# Tuning a minibinder against dTTP/UTP pyrophosphatase

A proline sits in a surface loop of the dTTP/UTP pyrophosphatase of Cupriavidus pinatubonensis, offering its rigid, nonpolar ring to a binding partner. The rest of the site mixes acidic side chains with a patch of hydrophobic ones. Here we follow variants of an 85-residue helical minibinder against this target. Every structure and every effect on binding is a computer prediction, not a measurement.

Target sequence: MHDYLYLASQSPRRRELLTQLGVRYELLLADDEEDAEALEVVQPGETPDDYVQRVCALKAEAALRRRERRALPDAPILTSDTTVCLGGEILGKPGDGADASAMLKALSGSTHRVLTAVTVVSTLGMHHALSISRVTFRAMTAAEIERYVDSGEPLGKAGAYGIQGRAAEFVERIEGSYSGIMGLPLFETAALLRQARLRF

Starting binder: DEEAEEIKEQIRTFYLLWKEFFRKVAEVIAAAADPGAITEEELEVAIFLLIIRYRRLRRRLIRLIKKIIRYIINTIRRFLFGEDN

A model of the two together, with the target as the first chain:
Amino acid sequence: MHDYLYLASQSPRRRELLTQLGVRYELLLADDEEDAEALEVVQPGETPDDYVQRVCALKAEAALRRRERRALPDAPILTSDTTVCLGGEILGKPGDGADASAMLKALSGSTHRVLTAVTVVSTLGMHHALSISRVTFRAMTAAEIERYVDSGEPLGKAGAYGIQGRAAEFVERIEGSYSGIMGLPLFETAALLRQARLRF
Amino acid sequence: DEEAEEIKEQIRTFYLLWKEFFRKVAEVIAAAADPGAITEEELEVAIFLLIIRYRRLRRRLIRLIKKIIRYIINTIRRFLFGEDN
Repeated sequence: MHDYLYLASQSPRRRELLTQLGVRYELLLADDEEDAEALEVVQPGETPDDYVQRVCALKAEAALRRRERRALPDAPILTSDTTVCLGGEILGKPGDGADASAMLKALSGSTHRVLTAVTVVSTLGMHHALSISRVTFRAMTAAEIERYVDSGEPLGKAGAYGIQGRAAEFVERIEGSYSGIMGLPLFETAALLRQARLRF
Repeated sequence: DEEAEEIKEQIRTFYLLWKEFFRKVAEVIAAAADPGAITEEELEVAIFLLIIRYRRLRRRLIRLIKKIIRYIINTIRRFLFGEDN
């Protein structure tokens, strides 16, 4: 039985969500020698569902090697990956403001999916979960999109928006997991942590 | 050479992703040319999605070229000056 986990994610939202769940954690972040972006390359013909699960599992394997390499104490490892898709198209994180604008224009007035995969690694094995949510945006004007992009909020976020911020005004309807849309589905995560025998 | 095999795999993957991109371009063109197959709003979204995919592939190409150049330079240095320099 463990009292804390290693979080292998730089996401401030995931740290906030773990704290909300009452989970204690230590960061287990990639170092400069790791090519983290290589893990996130989409494969030919890959569905969004397969993509997000594969990337999450690869992050878990990398984090395992990282913990071993650093000779850190044994404790469960948590990794996660979030993607936004429209139909079968993976949007990913915007590379710049022009990307963010194109993504928001594509999402305007329609329903898209937000997929978040979670992997928990312990001595009992690897445990996986996938959260799938649907988010409906109202139609957004070009001026609204430009103002939102200029705020900087789209940076670092799949689909160029954060559900907990200013983009909330564009969200007409959510079906699924609010925490999953934020980046860590707490219902699924809590179940995986119980399987890994983490006390929280 | 483990790094060389990784680069070859990345080149193959990149090539296949570009083939997929052009296949999608052809699909959008065919839909636009077929009366009633696609609405104007659907076509606009399809175009934005193509732009997003293109921009992502372009960024990946730049990274791959940089990785290839670095590998070649390091290989030449090892050949000319030895591995421990």

That proline is target P44, and T13, L16 and L17 of the binder's first helix lie against it. The second helix presents F48, L49 and I52 to the hydrophobic patch, followed by a run of arginines, most of them paired with target acids.

Each round makes one or two swaps in the parent, meaning the best design so far. Residues belong to the binder unless they are marked as the target's.

## Round 1: R55K

R55K, in the second helix, is predicted to destabilize the complex greatly. R55 forms salt bridges with target D96 and D99 and also rests against the latter. Lysine keeps only the bridge to target D99.

The neighbors shift too. F48 trades target K105 for target A102 and M103, L49 loses target L86, I52 loses target A102, and binder E44 gains a salt bridge to target K105. The cost may come from this rearranged packing, although the contacts single out no cause.

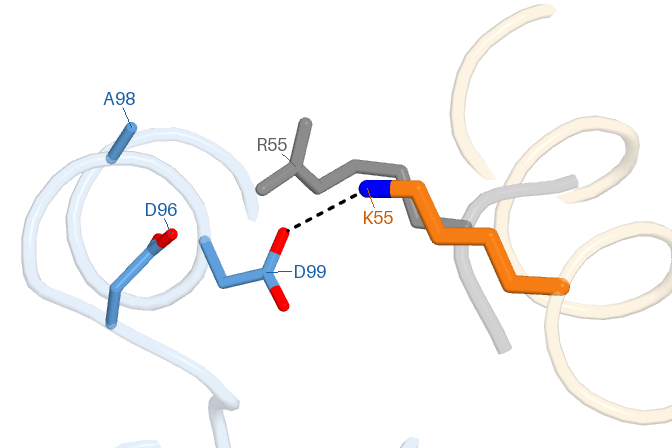
R55K beside target D96, A98 and D99, with the old side chain in gray, the new one in orange and the target's residues in blue. Each close-up shows one of several predicted models, with close polar atoms joined by dashes; the discussion ignores those that don't recur across predictions.

## Round 2: R59M

One helical turn along, R59M is predicted to destabilize the complex. R59 lies against target G95 and forms a salt bridge with target D99. Methionine preserves the first contact, but its uncharged side chain cannot make the second, which probably accounts for the loss.

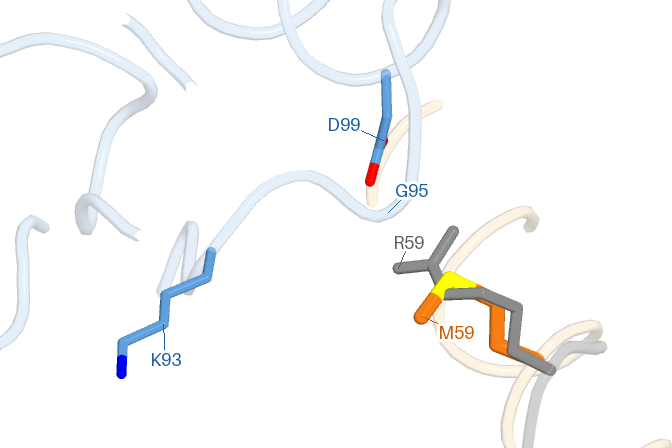
R59M with target K93, G95 and D99.

## Round 3: R56V

The prediction for R56V is a less stable complex. From the second helix, R56 makes a salt bridge with target E89 and a hydrogen bond to the backbone of target I90. Valine is short and nonpolar, and it holds no lasting contact with the target. Losing both polar links is the likely cost, and valine's poor fit to helices may add to it.

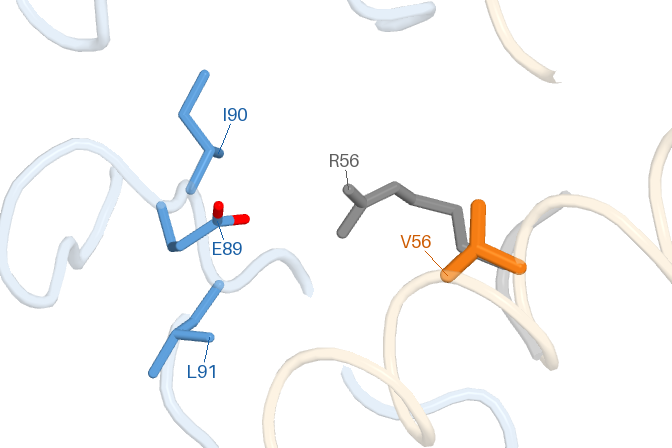
R56V near target E89, I90 and L91.

## Round 4: R53V and R55V

Together, R53V and R55V are predicted to destabilize the complex severely. Position 53 gives up its salt bridge with target E89 and now only grazes it. V55 still leans on target D99, but the bridges to target D96 and D99 are gone.

Elsewhere, K24 pairs with target E89 and I52 reaches target L91, apparently too little to compensate. The penalty cannot be divided between the two swaps.

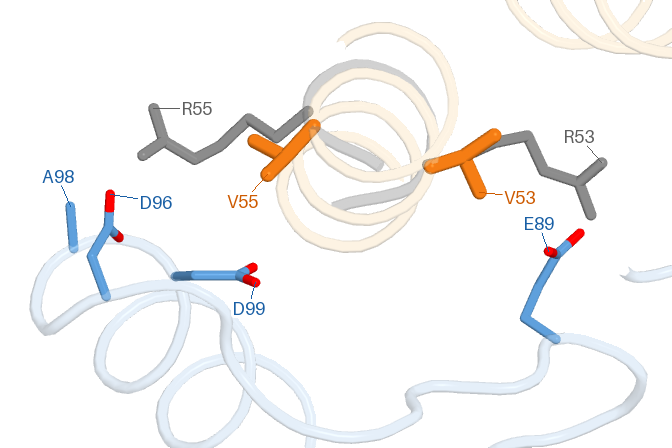
R53V and R55V with target E89, D96, A98 and D99.

## Round 5: E20Y and K67R

Pairing E20Y with K67R brings a large predicted destabilization. In the parent, E20 of the first helix hydrogen bonds to the backbone of target G45, while K67 of the second just brushes target D35. The variant cannot be placed reliably on the target, so there are no new contacts to read. A bulky ring may fit poorly beside the loop, but that is conjecture.

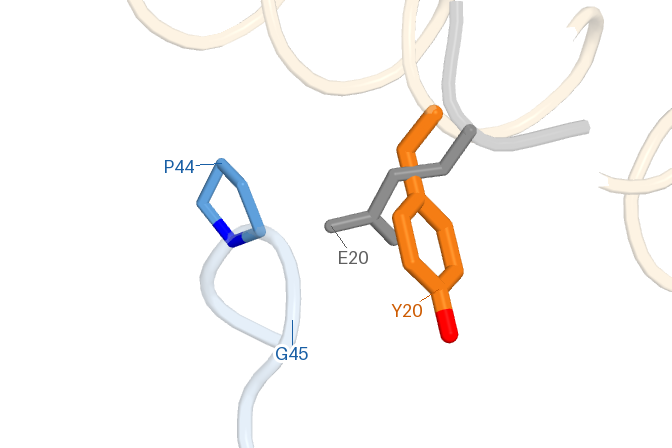
E20Y beside target P44 and G45.

## Round 6: E20M and F48V

E20M with F48V is predicted to destabilize the complex sharply. M20 lies against target P44 and G45 but lacks glutamate's hydrogen bond to the backbone. V48 keeps phenylalanine's partners, target K105 and A106, and adds target A102.

Touching more residues need not mean fitting better. The missing hydrogen bond, the small branched side chain at position 48, or both could be responsible.

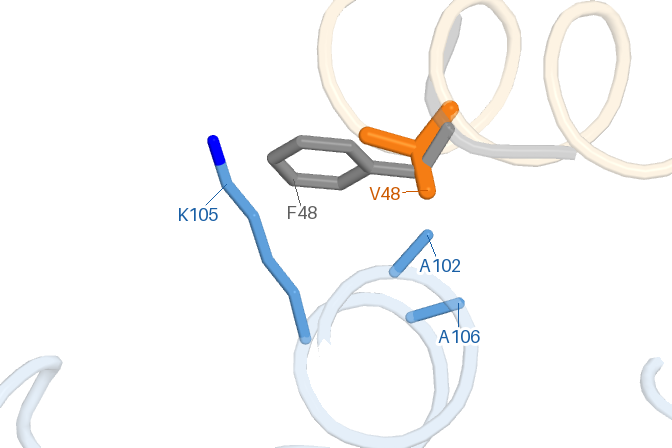
F48V against target A102, K105 and A106.

## Round 7: E20Q and R59E

A much less stable complex is predicted for E20Q plus R59E. The parent uses these positions to bond to the backbone of target G45 and to engage target G95 and D99. No trustworthy arrangement emerges for the variant. R59E would put a negative charge near an aspartate, so repulsion is plausible, though E20Q may contribute.

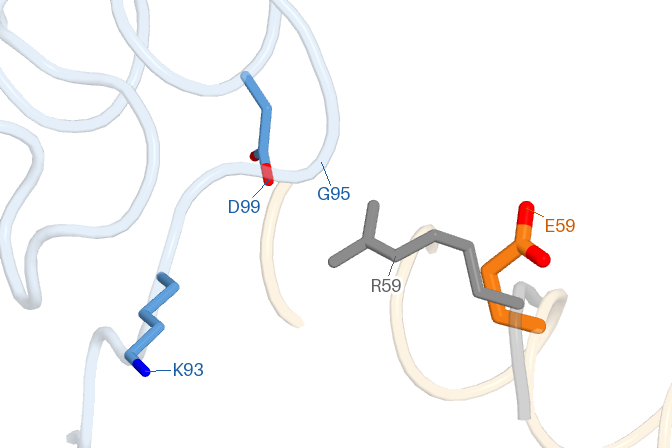
R59E with target K93, G95 and D99.

## Round 8: L16F and R55E

L16F and R55E are predicted to destabilize the complex heavily. L16 normally sits against target P44, and R55 bridges target D96 and D99. The variant's position on the target is too uncertain to interpret. Glutamate could be repelled by the two aspartates, and phenylalanine could crowd the proline.

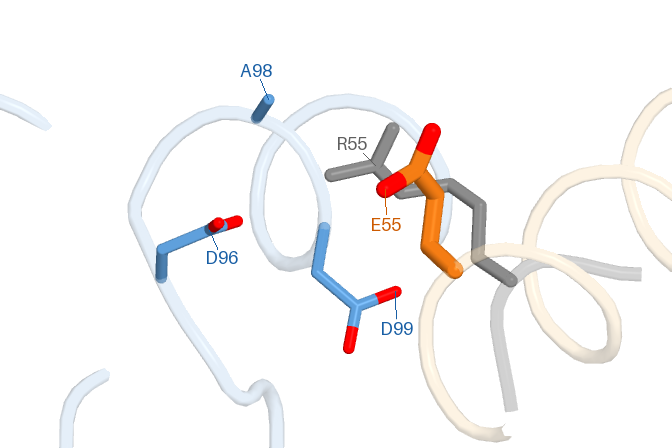
R55E near target D96, A98 and D99.

## Round 9: F14Q and R55N

F14Q and R55N are predicted to stabilize the complex. Position 14, in the first helix, has no persistent target contact before or after. N55 gives up both of arginine's salt bridges and only skims target D99. Meanwhile I52 gains target L91, R53 settles against target E89, and R60 hydrogen bonds to the backbone of target E37.

The second helix may be seating better overall, but neither swap can take the credit alone. The salt bridges at position 55 appear dispensable in this setting. Both swaps enter the parent.

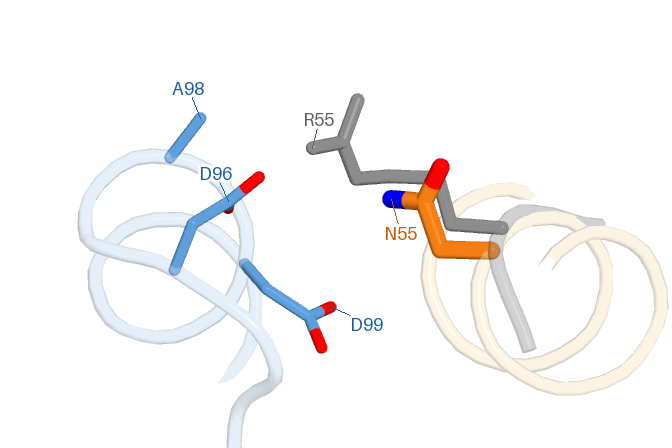
R55N with target D96, A98 and D99.

## Round 10: L16I and L17V

In the new parent, L16I with L17V is predicted to be strongly destabilizing. Both residues still touch target P44, but position 17 loses target V42, and E20 loses its hydrogen bond to the backbone of target G45. Isoleucine and valine branch close to the main chain, which may change how the first helix meets the loop even though its face stays hydrophobic.

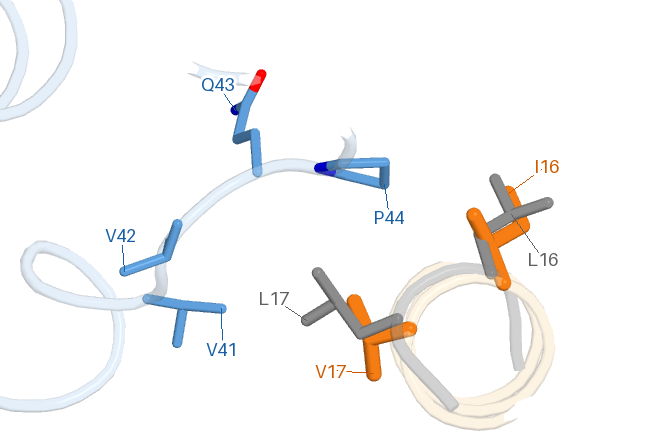
L16I and L17V along target V41, V42, Q43 and P44.

## Round 11: R59K

R59K lowers the predicted stability of the complex. In this parent, R59 rests on target G95 and bridges both target D96 and D99. Lysine maintains none of these contacts, and R53 also stops packing against target E89.

Since methionine fell short too, neither a long side chain nor a positive charge seems sufficient. The position probably benefits from arginine's reach and broad charged tip.

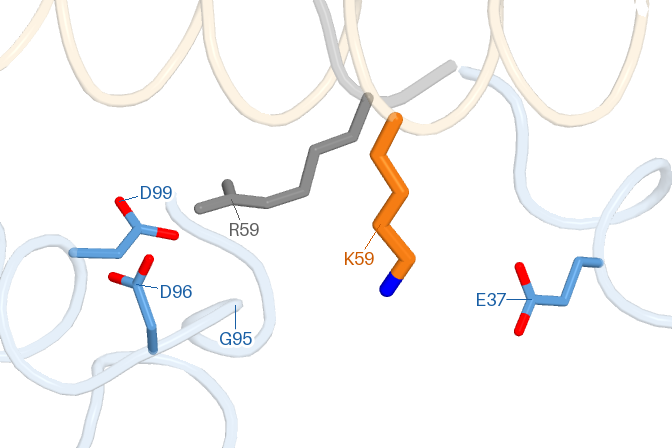
R59K with target E37, G95, D96 and D99.

## Round 12: R60K

Next door, R60K leaves predicted stability essentially unchanged. Lysine reproduces what arginine does: a backbone hydrogen bond and a salt bridge with target E37, plus packing against target V41. The same chemical swap can thus matter at one position and pass unnoticed at the next. The parent keeps R60.

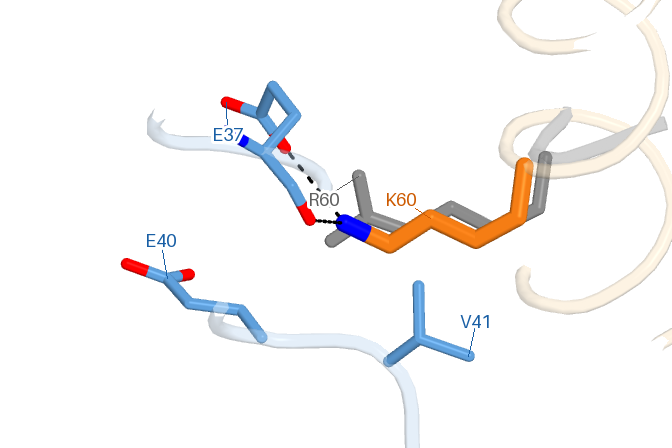
R60K beside target E37, E40 and V41.

## Round 13: F48Y and L49Y

The double swap F48Y and L49Y is predicted to destabilize the complex by a wide margin. In the parent, F48 covers target K105 and A106, while L49 meets target L86 and E89. The variant yields no dependable bound structure. Two tyrosines may be too bulky here, or their hydroxyl groups may lack partners.

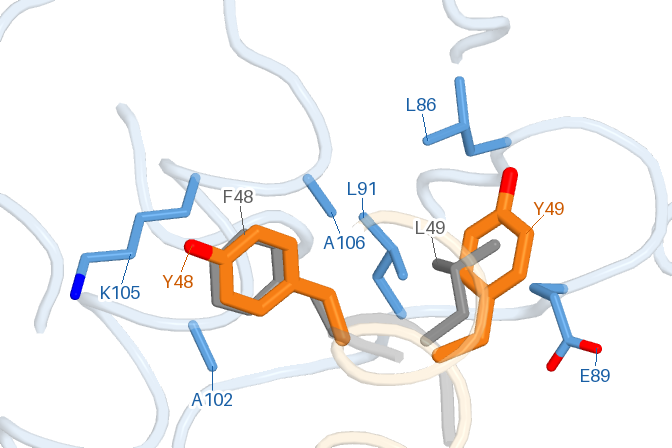
F48Y and L49Y with target L86, E89, L91, A102, K105 and A106.

## Round 14: L17M

With L17M, the complex is predicted to lose stability. Methionine touches target V42 and P44 just as leucine does, but E20 no longer lies against target P44, nor R53 against target E89. The contacts at position 17 itself do not explain the result. Perhaps the more flexible side chain holds the binder less precisely.

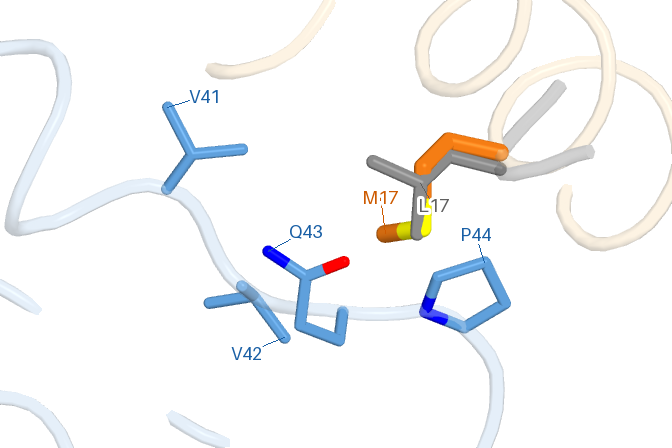
L17M along target V41, V42, Q43 and P44.

## Round 15: F48L

F48L is predicted to stabilize the complex. Leucine retains target K105 and A106 and adds target A102, while N55 gains a hydrogen bond to target D99.

Leucine may nestle against the alanines of this target helix more easily than a flat ring does. Valine reached the same residues in a variant that fared poorly, but it has a different shape and came with E20M. F48L is carried forward.

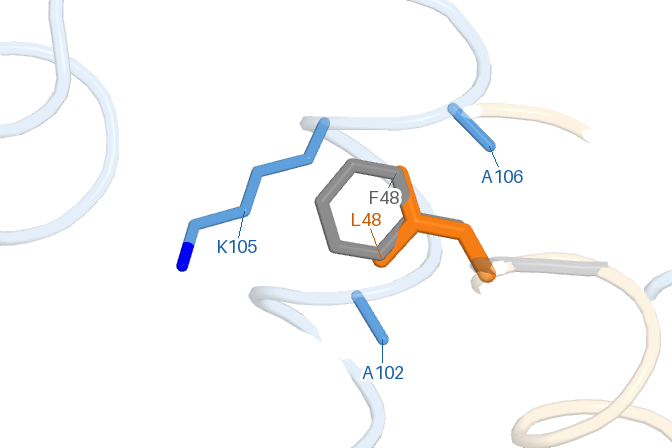
F48L against target A102, K105 and A106.

## Round 16: R63N

R63N, farther along the second helix, is predicted to be about neutral. In this parent R63 simply lies against target E37. Asparagine keeps that contact and adds a hydrogen bond to the same residue. Such a bond competes with water, which may be why it brings no clear gain. R63 stays in the parent.

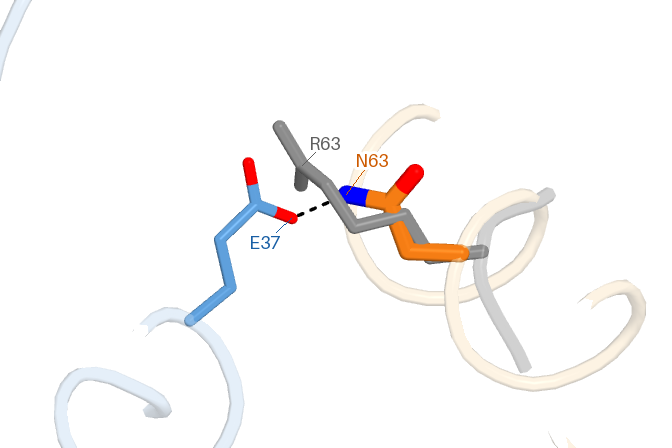
R63N beside target E37.

## Round 17: R60E and R63H

Combining R60E with R63H gives a predicted gain in stability. E60 keeps target V41 but loses arginine's hydrogen bonds to the backbone of target E37 and E40, along with its packing against the latter. H63 both touches and hydrogen bonds to target D35 and E37. In addition, N55 rests against target D99, and binder E6 is no longer close to the like charge of target D35.

Histidine's wider contacts and the relieved repulsion may outweigh what position 60 gives up, although neither swap is tested alone. Both join the parent.

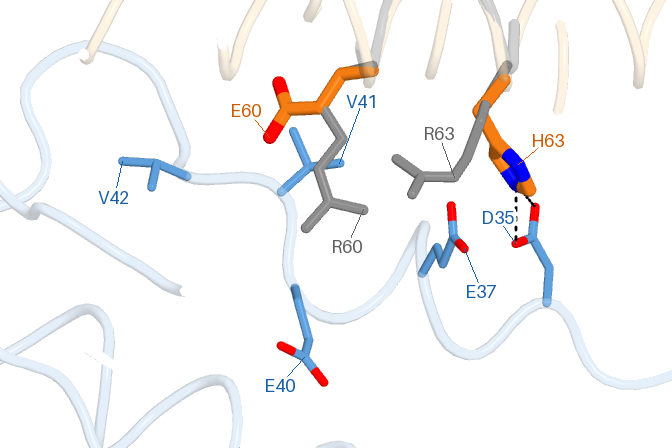
R60E and R63H with target D35, E37, E40, V41 and V42.

## Round 18: E60Q and H63R

E60Q with H63R makes no appreciable difference to predicted stability. Q60 touches target V41 as glutamate does. R63 still lies against target E37 and forms a salt bridge with it, in place of histidine's hydrogen bonds and its contact with target D35. This end of the interface seems to accept more than one polar arrangement, and the parent is retained.

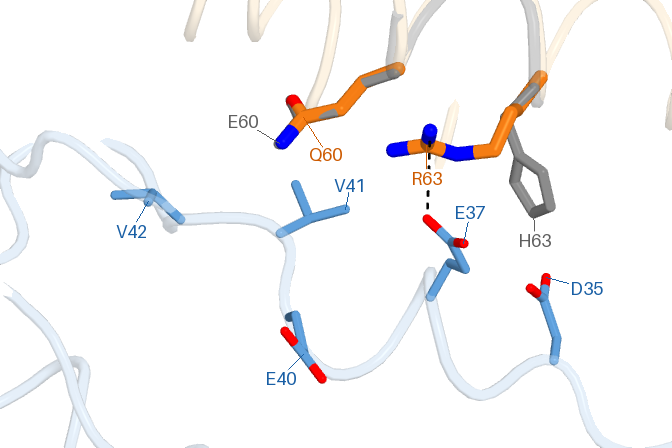
E60Q and H63R with target D35, E37, E40, V41 and V42.

## The final design: F14Q, F48L, R55N, R60E and R63H

The best design overall is the one from round 17, and it is predicted to form a far more stable complex than the starting binder. Its interface is modelled with confidence.

Final binder: DEEAEEIKEQIRTQYLLWKEFFRKVAEVIAAAADPGAITEEELEVAILLLIIRYNRLRRELIHLIKKIIRYIINTIRRFLFGEDN

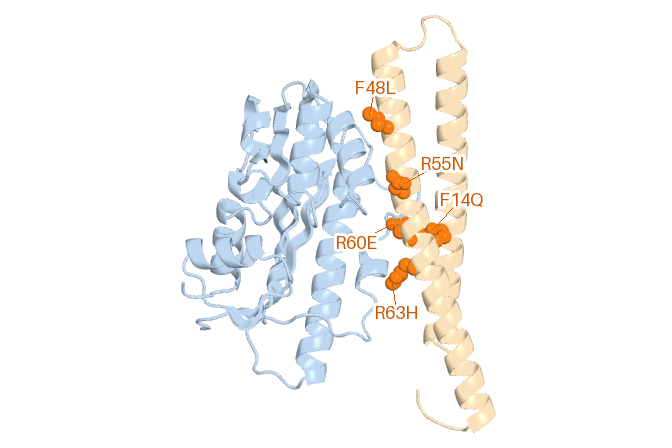
The whole final complex, with the target in pale blue, the binder in pale orange and the side chains that differ from the start as orange spheres.

## What this target wants from a binder

At the loop around target P44, the predictions favor leucines at binder positions 16 and 17, with E20 bonding to the backbone of target G45. Methionine at 17 is disfavored, as is the combination of isoleucine at 16 and valine at 17. Every replacement of E20 fares badly, though always alongside a second swap.

At the hydrophobic patch, they favor medium-sized aliphatic side chains: L48 on target A102, K105 and A106, L49 on target L86 and E89, and I52, which is never varied, on target L91, A102 and M103. Paired tyrosines at 48 and 49 are best avoided.

Among the target's acids, the predictions favor arginine at 59, against target G95 and D99, and at 56, which in the final model hydrogen bonds to target Y51 and the backbone of target E40. R53 keeps its salt bridge with target E89. Position 55 does well with asparagine, introduced together with F14Q, and poorly with lysine. Variants with valine at 53, 55 or 56, or glutamate at 55 or 59, all lose predicted stability, mostly as double swaps.

Positions 60 and 63 are more permissive. Several polar side chains serve there, all of them keeping contact with target V41 and E37 respectively. Across this acidic site, the predictions favor matching each side chain's shape and reach to its position over simply preserving positive charge.